# A nanobody against the co-chaperonin GroES

The starting design is a 116-residue nanobody that meets its target, bacterial GroES, with all three CDR loops and part of its framework.

Target sequence: MKSLTEIQPLFDNVLIKPLNAEQKTTSGIVLPDSAKEKPQQGEVMAVGPGGTDEKGKQISMVLKVGDIVLYKKWGGNEIKVGNEEWIILEQKDIMAKVRK

Starting nanobody: EVQLVESGGGLVQAGGSLGLSCSASGLTVEESWTGWYRQAPGKQREFVARIVDDDQTQYADTVKGRFTISRDNAKNTVYLQMNSLKPEDTAVYYCSSLDESAKEYWGQGTLVTVSS

Predicted complex (target, then binder):
């Protein structure tokens, strides 16, 4: 990869690096296959400039680079960065900031 | 073998300044995202500052305006100049780098203590 900066989120999207390497199935235990995956933690690596909703209202970014957030992983929002998988999500789909 | 070696930590009085260095080998800081995280006793490690491969800089709000990150590509070294230090800045400061493959590397840390 020639540049890690090749991914710049558009609108109110954010780029997230997953933090919890401990998120794994232990001893063959399968996590419940409910309709939703469990929340995960990630670090915000890039933020979009904001945008306009369908009614013309401005959407400002409240997330900043370095924020630790809770989010849910779902199909189609993983992107490959180098040899790693990172997550891109709209700001509205972030569940929480983790306060320090 | 990739190594990140921090230096410059120490004890400083509040209001003072301290410069940290991260000397890298086995990767090229010009082509990586290299920066600083810190961890105070009993707290989670938090982002401080990063310089990315197109020379853009990023700062946590808690240090913006007081800390400056820079890079010397010829020396393969990243610097963190910390001014107007506060007791809340007391922490172990870690250099961290993401290489071209987004693989993450960490230094061993350098202790910064800011006394009141």
């Amino acid at each position: 990869m020639k540049s890690l900066t090749e991914i710049q989120p558009l609108f109110d999207n954010v780029l997230i690096k997953p933090l919890n390497a401990e998120q794994k199935t232990t001893s063959g235990i399968v996590l419940p296959d409910s309709a939703k995956e469990k929340p995960q933690q990630g670090e915000v690596m890039a933020v979009g400039p904001g945008g306009t909703d369908e009614k013309g209202k401005q959407i400002s970014m409240v997330l900043k680079v370095g924020d630790i957030v809770l989010y849910k992983k779902w199909g189609g929002n993983e992107i490959k960065v180098g040899n790693e998988e990172w997550i891109i999500l709209e700001q509205k789909d972030i569940m929480a900031k983790v306060r320090k | 073998e990739v190594q990140l070696v921090e230096s410059g930590g120490g004890l400083v009085q509040a209001g003072g300044s301290l410069g940290l260095s991260c000397s890298a080998s086995g990767l090229t800081v010009e082509e990586s995202w290299t920066g600083w995280y810190r961890q105070a006793p009993g707290k989670q490690r938090e982002f401080v500052a990063r310089i990315v491969d197109d020379d853009q800089t990023q700062y946590a709000d808690t240090v913006k305006g007081r800390f400056t990150i820079s890079r010397d590509n010829a020396k393969n070294t990243v610097y963190l100049q910390m001014n107007s230090l506060k007791p809340e800045d007391t922490a172990v400061y870690y250099c961290s780098s993401l290489d071209e493959s987004a693989k993450e590397y960490w230094g061993q840390g350098t202790l910064v203590t800011v006394s009141s």

Residues are numbered sequentially along each chain, not by an antibody scheme. All structures and changes in binding described here are computed, with none measured in the laboratory.

The nanobody's Trp33, in CDR1, rests against the target's Leu4, Thr5 and Met45. In CDR2, Arg50 forms a salt bridge with the target's Glu43, while Asp53 hydrogen-bonds to its N-terminal loop. CDR3 brings Leu98 to the target's Trp86, Ser101 to Asn83, Ala102 to Val81 and Glu84, and Glu104 to Lys17. From the framework, Tyr37 hydrogen-bonds to Glu43, Phe47 covers Val65 and Gly66, and Asp61 pairs with Lys64.

Each variant carries swaps in the nanobody and is compared with the current lead, initially this design.

## Asp53→Ile + Glu104→Val

With Asp53→Ile + Glu104→Val in place, the nanobody is predicted to bind far worse. Asp53 hydrogen-bonds to the target's Ser3, Thr5 and Leu4 backbone, and Glu104 pairs with its Lys17. Hydrocarbon side chains can do neither job, which may be why the variant cannot be placed reliably on the target.

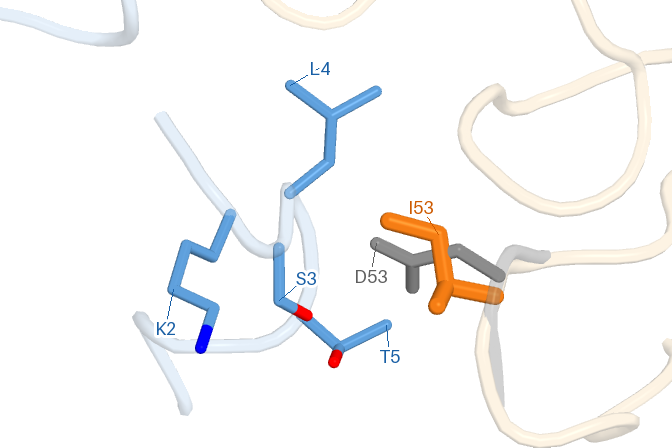
Asp53→Ile overlaid on the earlier pose near the target's Ser3, Leu4 and Thr5, with the old side chain gray, the new one orange and target residues blue. Throughout, dashed lines are the polar contacts of just the one model drawn; only those that persist from model to model count as bonds in the text.

## Trp33→Arg + Asp53→Tyr

The model estimates that Trp33→Arg + Asp53→Tyr sharply diminishes binding. Arginine puts a charge where the indole covers the target's Leu4 and Met45, and tyrosine is much bulkier than the aspartate beside Ser3 and Thr5. No dependable pose emerges, and either swap could be responsible.

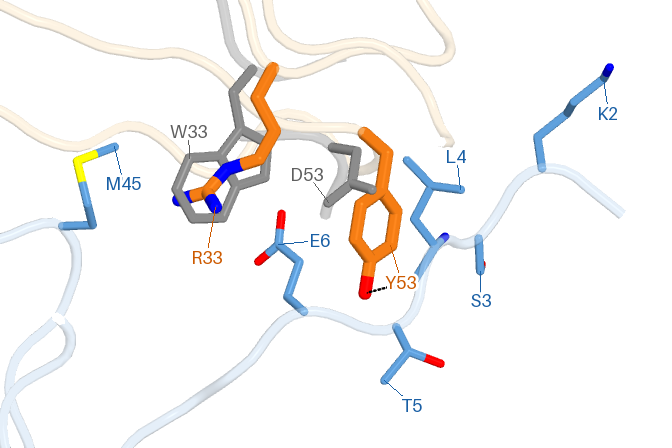
Trp33→Arg + Asp53→Tyr beside the target's Ser3, Leu4, Thr5 and Met45.

## Ser32→Ala + Asp53→Asn

Through Ser32→Ala + Asp53→Asn, the modelled interaction is reinforced. Position 32 has no lasting contact with the target in either form. Asn53 keeps the hydrogen bond to the target's Leu4 backbone but gives up those to Ser3 and Thr5. Nearby, Trp33 and Val52 leave Thr5, while Trp33 gains the target's Glu6, Leu98 gains Leu4, and Glu100 gains Lys2.

A neutral amide may suit a loop carrying the acidic Glu6, although the two swaps cannot be separated. This variant becomes the current lead.

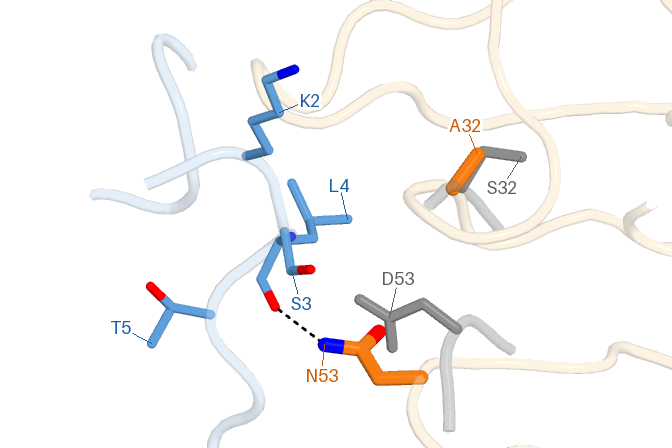
Ser32→Ala + Asp53→Asn, with the target's Lys2 through Thr5.

## Asp99→Tyr + Glu104→Asp

For the variant Asp99→Tyr + Glu104→Asp, predicted affinity falls far below that of the current lead. Position 99 only grazes the target's Leu4 before and after, and the shorter Asp104 still pairs with Lys17. The nanobody's Glu100 loses the target's Lys2 and Ser3, while Gln44 picks up Lys100. CDR3 may have shifted, but these modest changes do not explain so large a drop.

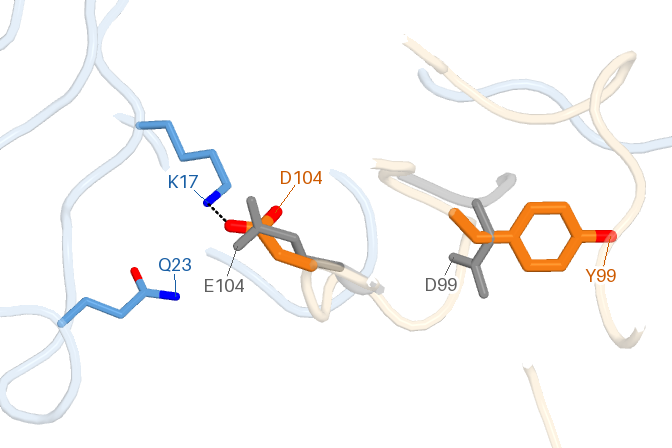
Asp99→Tyr + Glu104→Asp, with the target's Lys17 and Gln23.

## Asp99→Ser + Glu100→Asp

Think of Asp99→Ser + Glu100→Asp as a downgrade to predicted binding. Ser99 stays at the fringe of the target's Leu4. Asp100, one methylene shorter than glutamate, touches Lys2 but no longer Ser3, and the nanobody's Leu98 slips off Leu4. A looser hold on the N-terminal loop is a plausible cause.

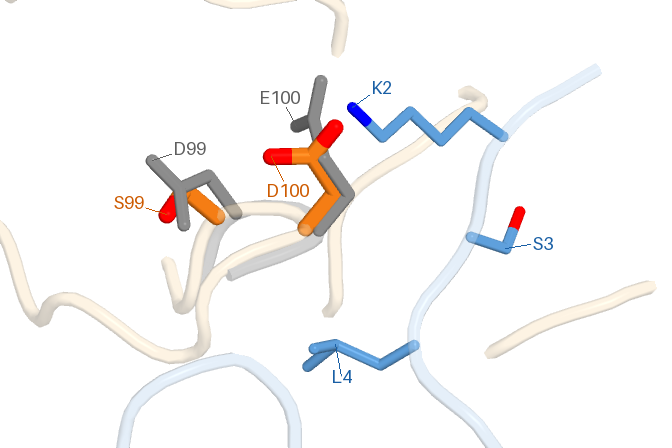
Asp99→Ser + Glu100→Asp near the target's Lys2, Ser3 and Leu4.

## Trp33→Phe + Arg50→Lys

Under Trp33→Phe + Arg50→Lys, computed affinity goes down steeply. In the current lead, Trp33 spans the target's Leu4, Glu6, Met45 and Trp86, while Arg50 pairs with Glu43 and leans on Met45. The variant has no well-defined pose. Both swaps preserve chemical class, but phenylalanine offers less surface, and lysine lacks the flat guanidinium group that can grip a carboxylate with paired hydrogen bonds.

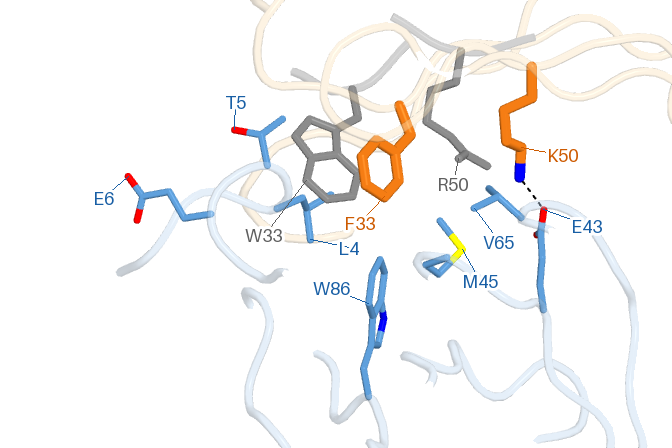
Trp33→Phe + Arg50→Lys among the target's Leu4, Glu6, Glu43, Met45 and Trp86.

## Val52→Ile + Ser101→Leu

With Val52→Ile + Ser101→Leu, the model suggests that the nanobody binds better. Val52 has no persistent partner, whereas the longer Ile52 reaches the target's Glu6. Leu101 lies against Asn83 and keeps the same backbone-to-backbone hydrogen bond as serine. Elsewhere, the nanobody's Gln56 gains a hydrogen bond to Glu6, and Ala102 meets Leu4.

The added nonpolar bulk may tighten the fit at both edges of the site, though neither swap can claim the gain alone. Both are carried into the new current lead.

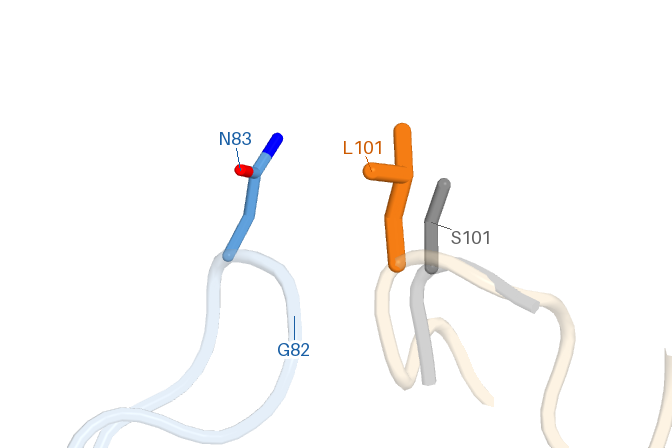
Ser101→Leu beside the target's Gly82 and Asn83.

## Asn53→Asp + Leu101→Asp

By the model's estimate, Asn53→Asp + Leu101→Asp weakens binding. In the current lead, Asn53 hydrogen-bonds to the target's Ser3 and Leu4 backbone. Aspartate trades these bonds for a salt bridge with Lys2 and brings its negative charge close to Glu6. Asp101 retains the contacts with Asn83. Repulsion from Glu6, or the cost of drawing charged groups out of water, may outweigh the new ion pair.

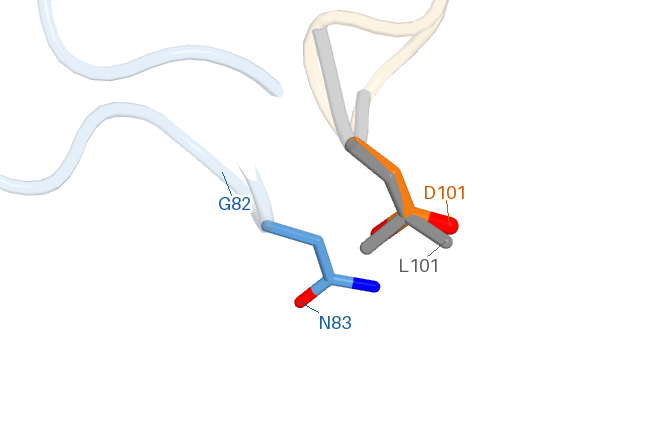
Leu101→Asp next to the target's Gly82 and Asn83.

## Leu98→Lys + Leu101→Ile

Owing to Leu98→Lys + Leu101→Ile, the predicted interaction is severely undermined. Leu98 sits among the target's Leu4, Lys17 and Trp86, so lysine would bring a positive charge into a largely nonpolar spot beside another lysine. Isoleucine's branching near the backbone might also disturb the bond to Asn83. With no trustworthy pose, both explanations remain conjecture.

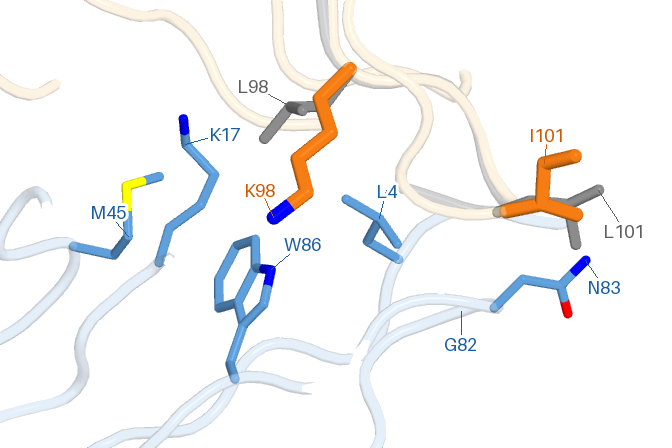
Leu98→Lys + Leu101→Ile overlaid on the earlier pose, with the target's Leu4, Lys17, Asn83 and Trp86.

## Arg50→Lys + Ile52→Val

The variant Arg50→Lys + Ile52→Val has a much lower computed affinity than the current lead. Its position on the target is uncertain. Valine may give up the contact with the target's Glu6, but earlier designs dock with Val52. Suspicion therefore falls mainly on lysine, which may not reproduce arginine's hold on Glu43 and Met45.

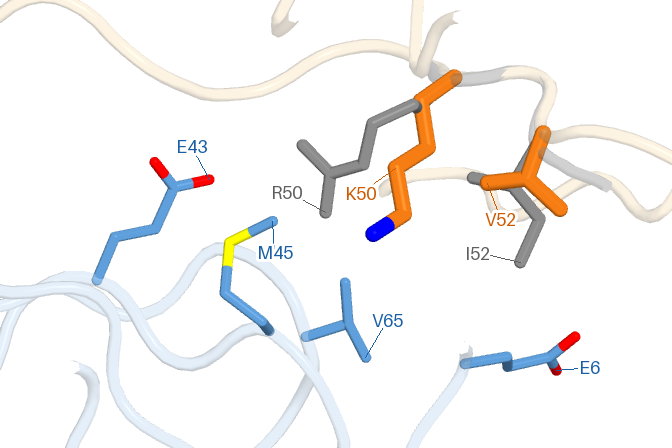
Arg50→Lys + Ile52→Val overlaid on the earlier pose near the target's Glu6, Glu43 and Met45.

## Glu31→Ile + Arg50→His

Glu31→Ile + Arg50→His amounts to a major downgrade in predicted binding. Glu31 only skims the target's Met1 through Ser3, whereas Arg50 supplies the salt bridge to Glu43. Histidine is shorter and mostly uncharged at neutral pH, making it the likelier reason that no convincing complex forms.

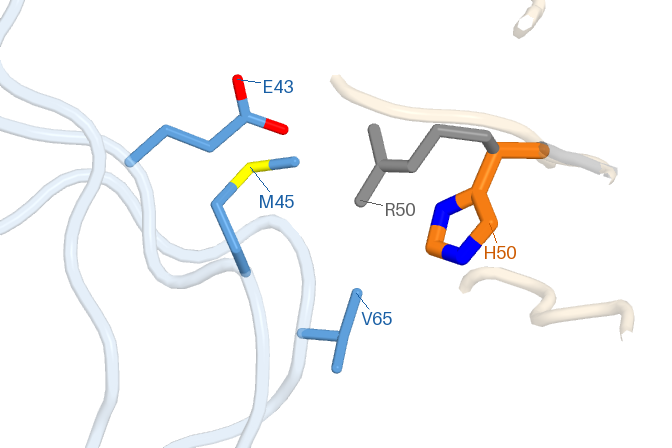
Arg50→His overlaid on the earlier pose beside the target's Glu43, Met45 and Val65.

## Arg50→Phe + Glu100→Tyr

Under Arg50→Phe + Glu100→Tyr, expected affinity drops sharply. Phenylalanine might lie against the target's Met45 but cannot pair with Glu43. Tyrosine puts a large ring where Glu100 touches Ser3. The model finds no secure placement, so the share of each swap is unknown.

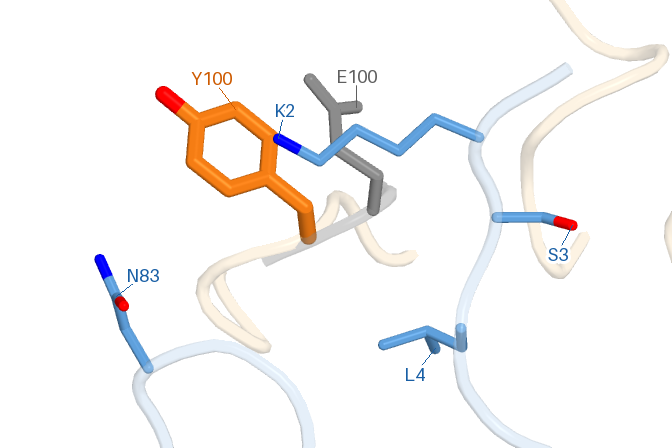
Glu100→Tyr overlaid on the earlier pose, with the target's Lys2, Ser3, Leu4 and Asn83.

## Gln56→Tyr + Leu101→Ala

Carrying Gln56→Tyr + Leu101→Ala, the nanobody is predicted to bind much less well. Tyr56 loses glutamine's hydrogen bond to the target's Glu6 and finds no stable substitute. Ala101 keeps the contacts with Asn83, but neighboring Ala102 leaves Leu4. The two contacts that arrived with Val52→Ile + Ser101→Leu thus disappear, which may account for part of the decline.

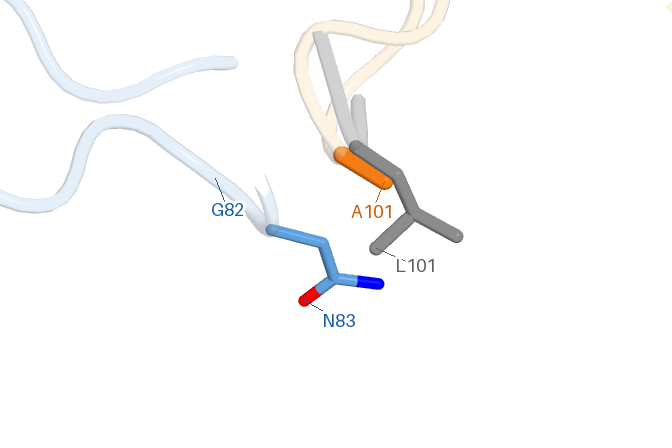
Leu101→Ala beside the target's Gly82 and Asn83.

## Glu30→Arg + Leu98→Phe

The model estimates that Glu30→Arg + Leu98→Phe greatly reduces binding. Position 30 has no regular target partner either way. Phe98 keeps leucine's contacts and adds the target's Met45. The nanobody's Asn53 also gains Thr5, Ala102 gains Trp86, and Glu100 forms a backbone hydrogen bond with Leu4.

However, Trp33 loses the target's Glu6 and Trp86, and Arg50 loses Met45. The larger ring appears to crowd these central residues, a cost that new contacts need not repay, though the charge reversal at position 30 may also contribute.

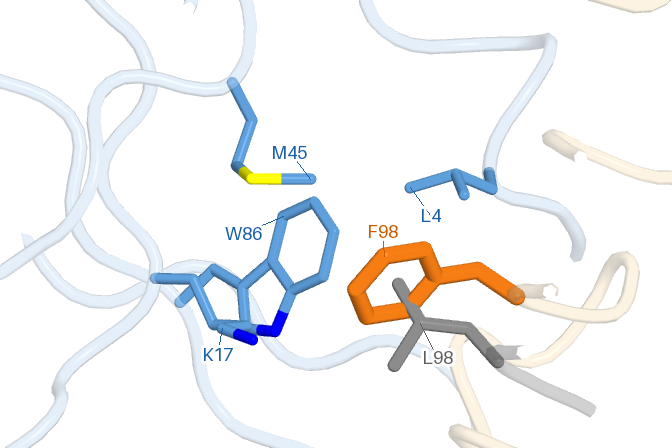
Leu98→Phe among the target's Leu4, Lys17, Met45 and Trp86.

## Arg50→Thr + Glu104→Asp

As a result of Arg50→Thr + Glu104→Asp, the modelled interaction is badly weakened. Threonine is short and neutral, so it cannot replace the salt bridge to the target's Glu43. Asp104 reaches Lys17 in an earlier variant, but here the pose is too doubtful to tell. The loss of arginine is the more evident liability.

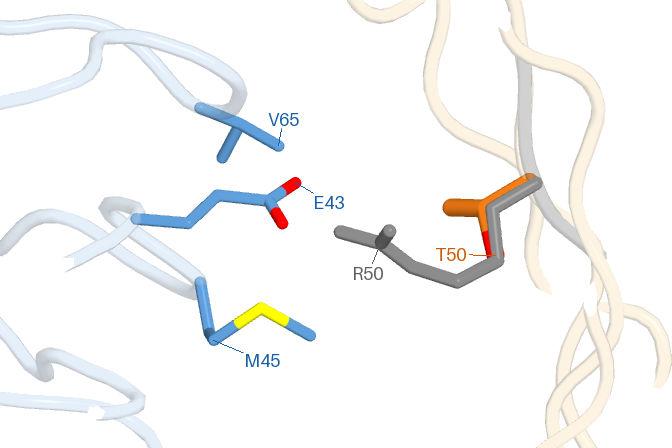
Arg50→Thr overlaid on the earlier pose near the target's Glu43, Met45 and Val65.

## Leu101→Tyr + Ala102→Ser

For Leu101→Tyr + Ala102→Ser, predicted affinity lies well below that of the current lead. Ala102 nestles against the target's Leu4, Val81 and Glu84, where a hydroxyl may lack a partner. Tyrosine may be too bulky beside Asn83. The variant does not dock reliably, leaving both ideas unconfirmed.

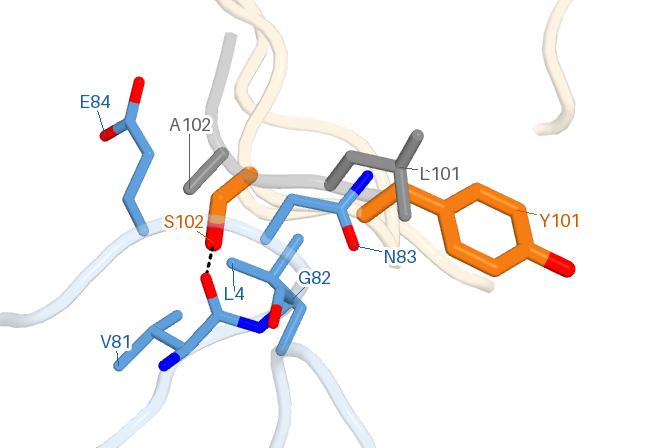
Leu101→Tyr + Ala102→Ser with the target's Leu4, Val81, Asn83 and Glu84.

## Glu100→Arg + Leu101→Phe

Consider Glu100→Arg + Leu101→Phe a steep step down in computed binding. Arginine reverses the charge of a residue touching the target's Ser3, next to the positive Lys2, and phenylalanine again places a ring at Asn83. Repulsion or crowding could explain the lack of a settled pose.

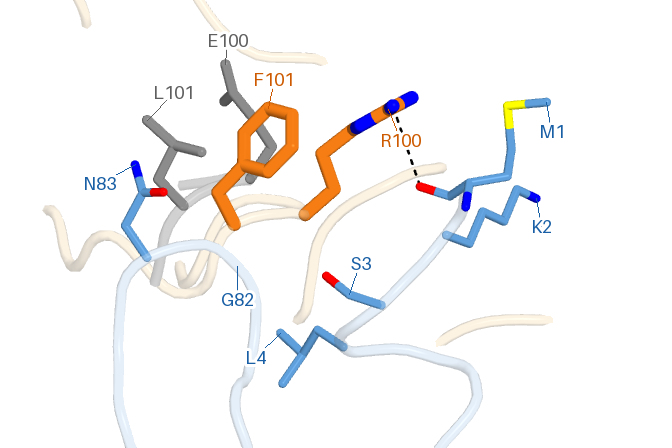
Glu100→Arg + Leu101→Phe near the target's Lys2, Ser3 and Asn83.

## Glu31→Thr + Ala102→Gln

Under Glu31→Thr + Ala102→Gln, predicted affinity falls a long way. Glu31 is marginal to the interface, while glutamine must fit a long polar side chain where alanine's methyl meets the target's Leu4, Val81 and Glu84. No clear binding mode results. Crowding at position 102 seems the likelier cause, although the swaps are not isolated.

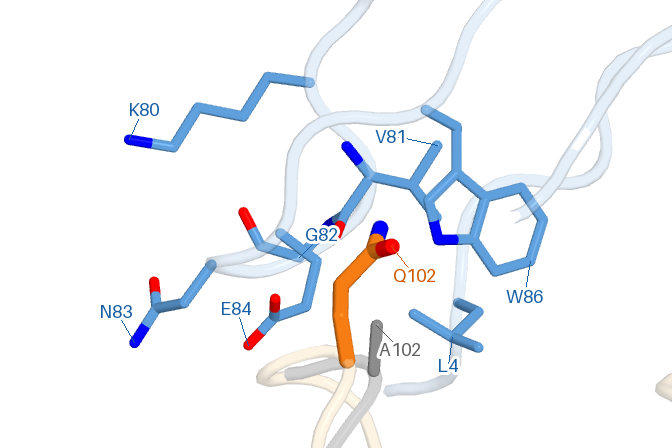
Ala102→Gln overlaid on the earlier pose among the target's Leu4, Val81, Glu84 and Trp86.

## The final design

The best design combines Ser32→Ala + Val52→Ile + Asp53→Asn + Ser101→Leu. It is predicted to bind far better than the start, with moderate confidence in the modelled interface.

Final nanobody: EVQLVESGGGLVQAGGSLGLSCSASGLTVEEAWTGWYRQAPGKQREFVARIINDDQTQYADTVKGRFTISRDNAKNTVYLQMNSLKPEDTAVYYCSSLDELAKEYWGQGTLVTVSS

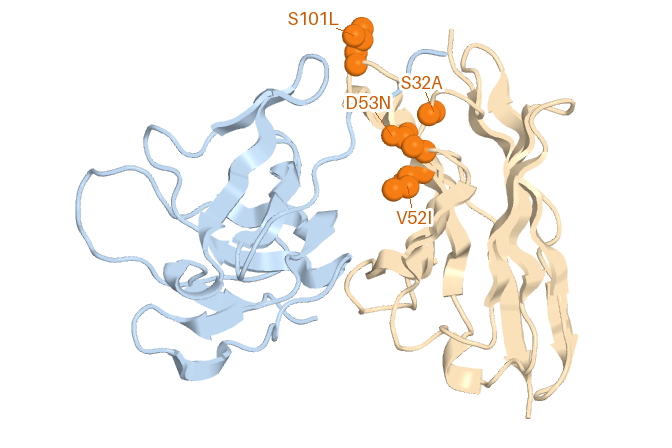
The final complex, with GroES pale blue, the nanobody pale orange and side chains that differ from the start as orange spheres.

## What GroES wants from a binder

At the center, the predictions favor a broad aromatic, Trp33, and a medium aliphatic, Leu98, over the target's patch of Leu4, Met45 and Trp86. Beside them they favor Arg50 facing Glu43: every variant replacing it fares far worse, even with lysine. Glu104 at the target's Lys17 and the unvaried framework residues Tyr37, Phe47 and Asp61 complete this base.

Along the target's N-terminal loop, the favored set is neutral hydrogen-bonding amides at nanobody positions 53 and 56, isoleucine at 52 and glutamate at 100. At the Val81–Glu84 turn, it is leucine at 101, whose backbone bonds to Asn83, and a small alanine at 102.

The predictions disfavor charge in the nonpolar patch, an acid near the target's Glu6, and larger or more polar side chains at nanobody position 102, as well as aromatic rings at 98 through 101. Because every swap is tested with a partner, these preferences are inferences, best supported where several variants agree.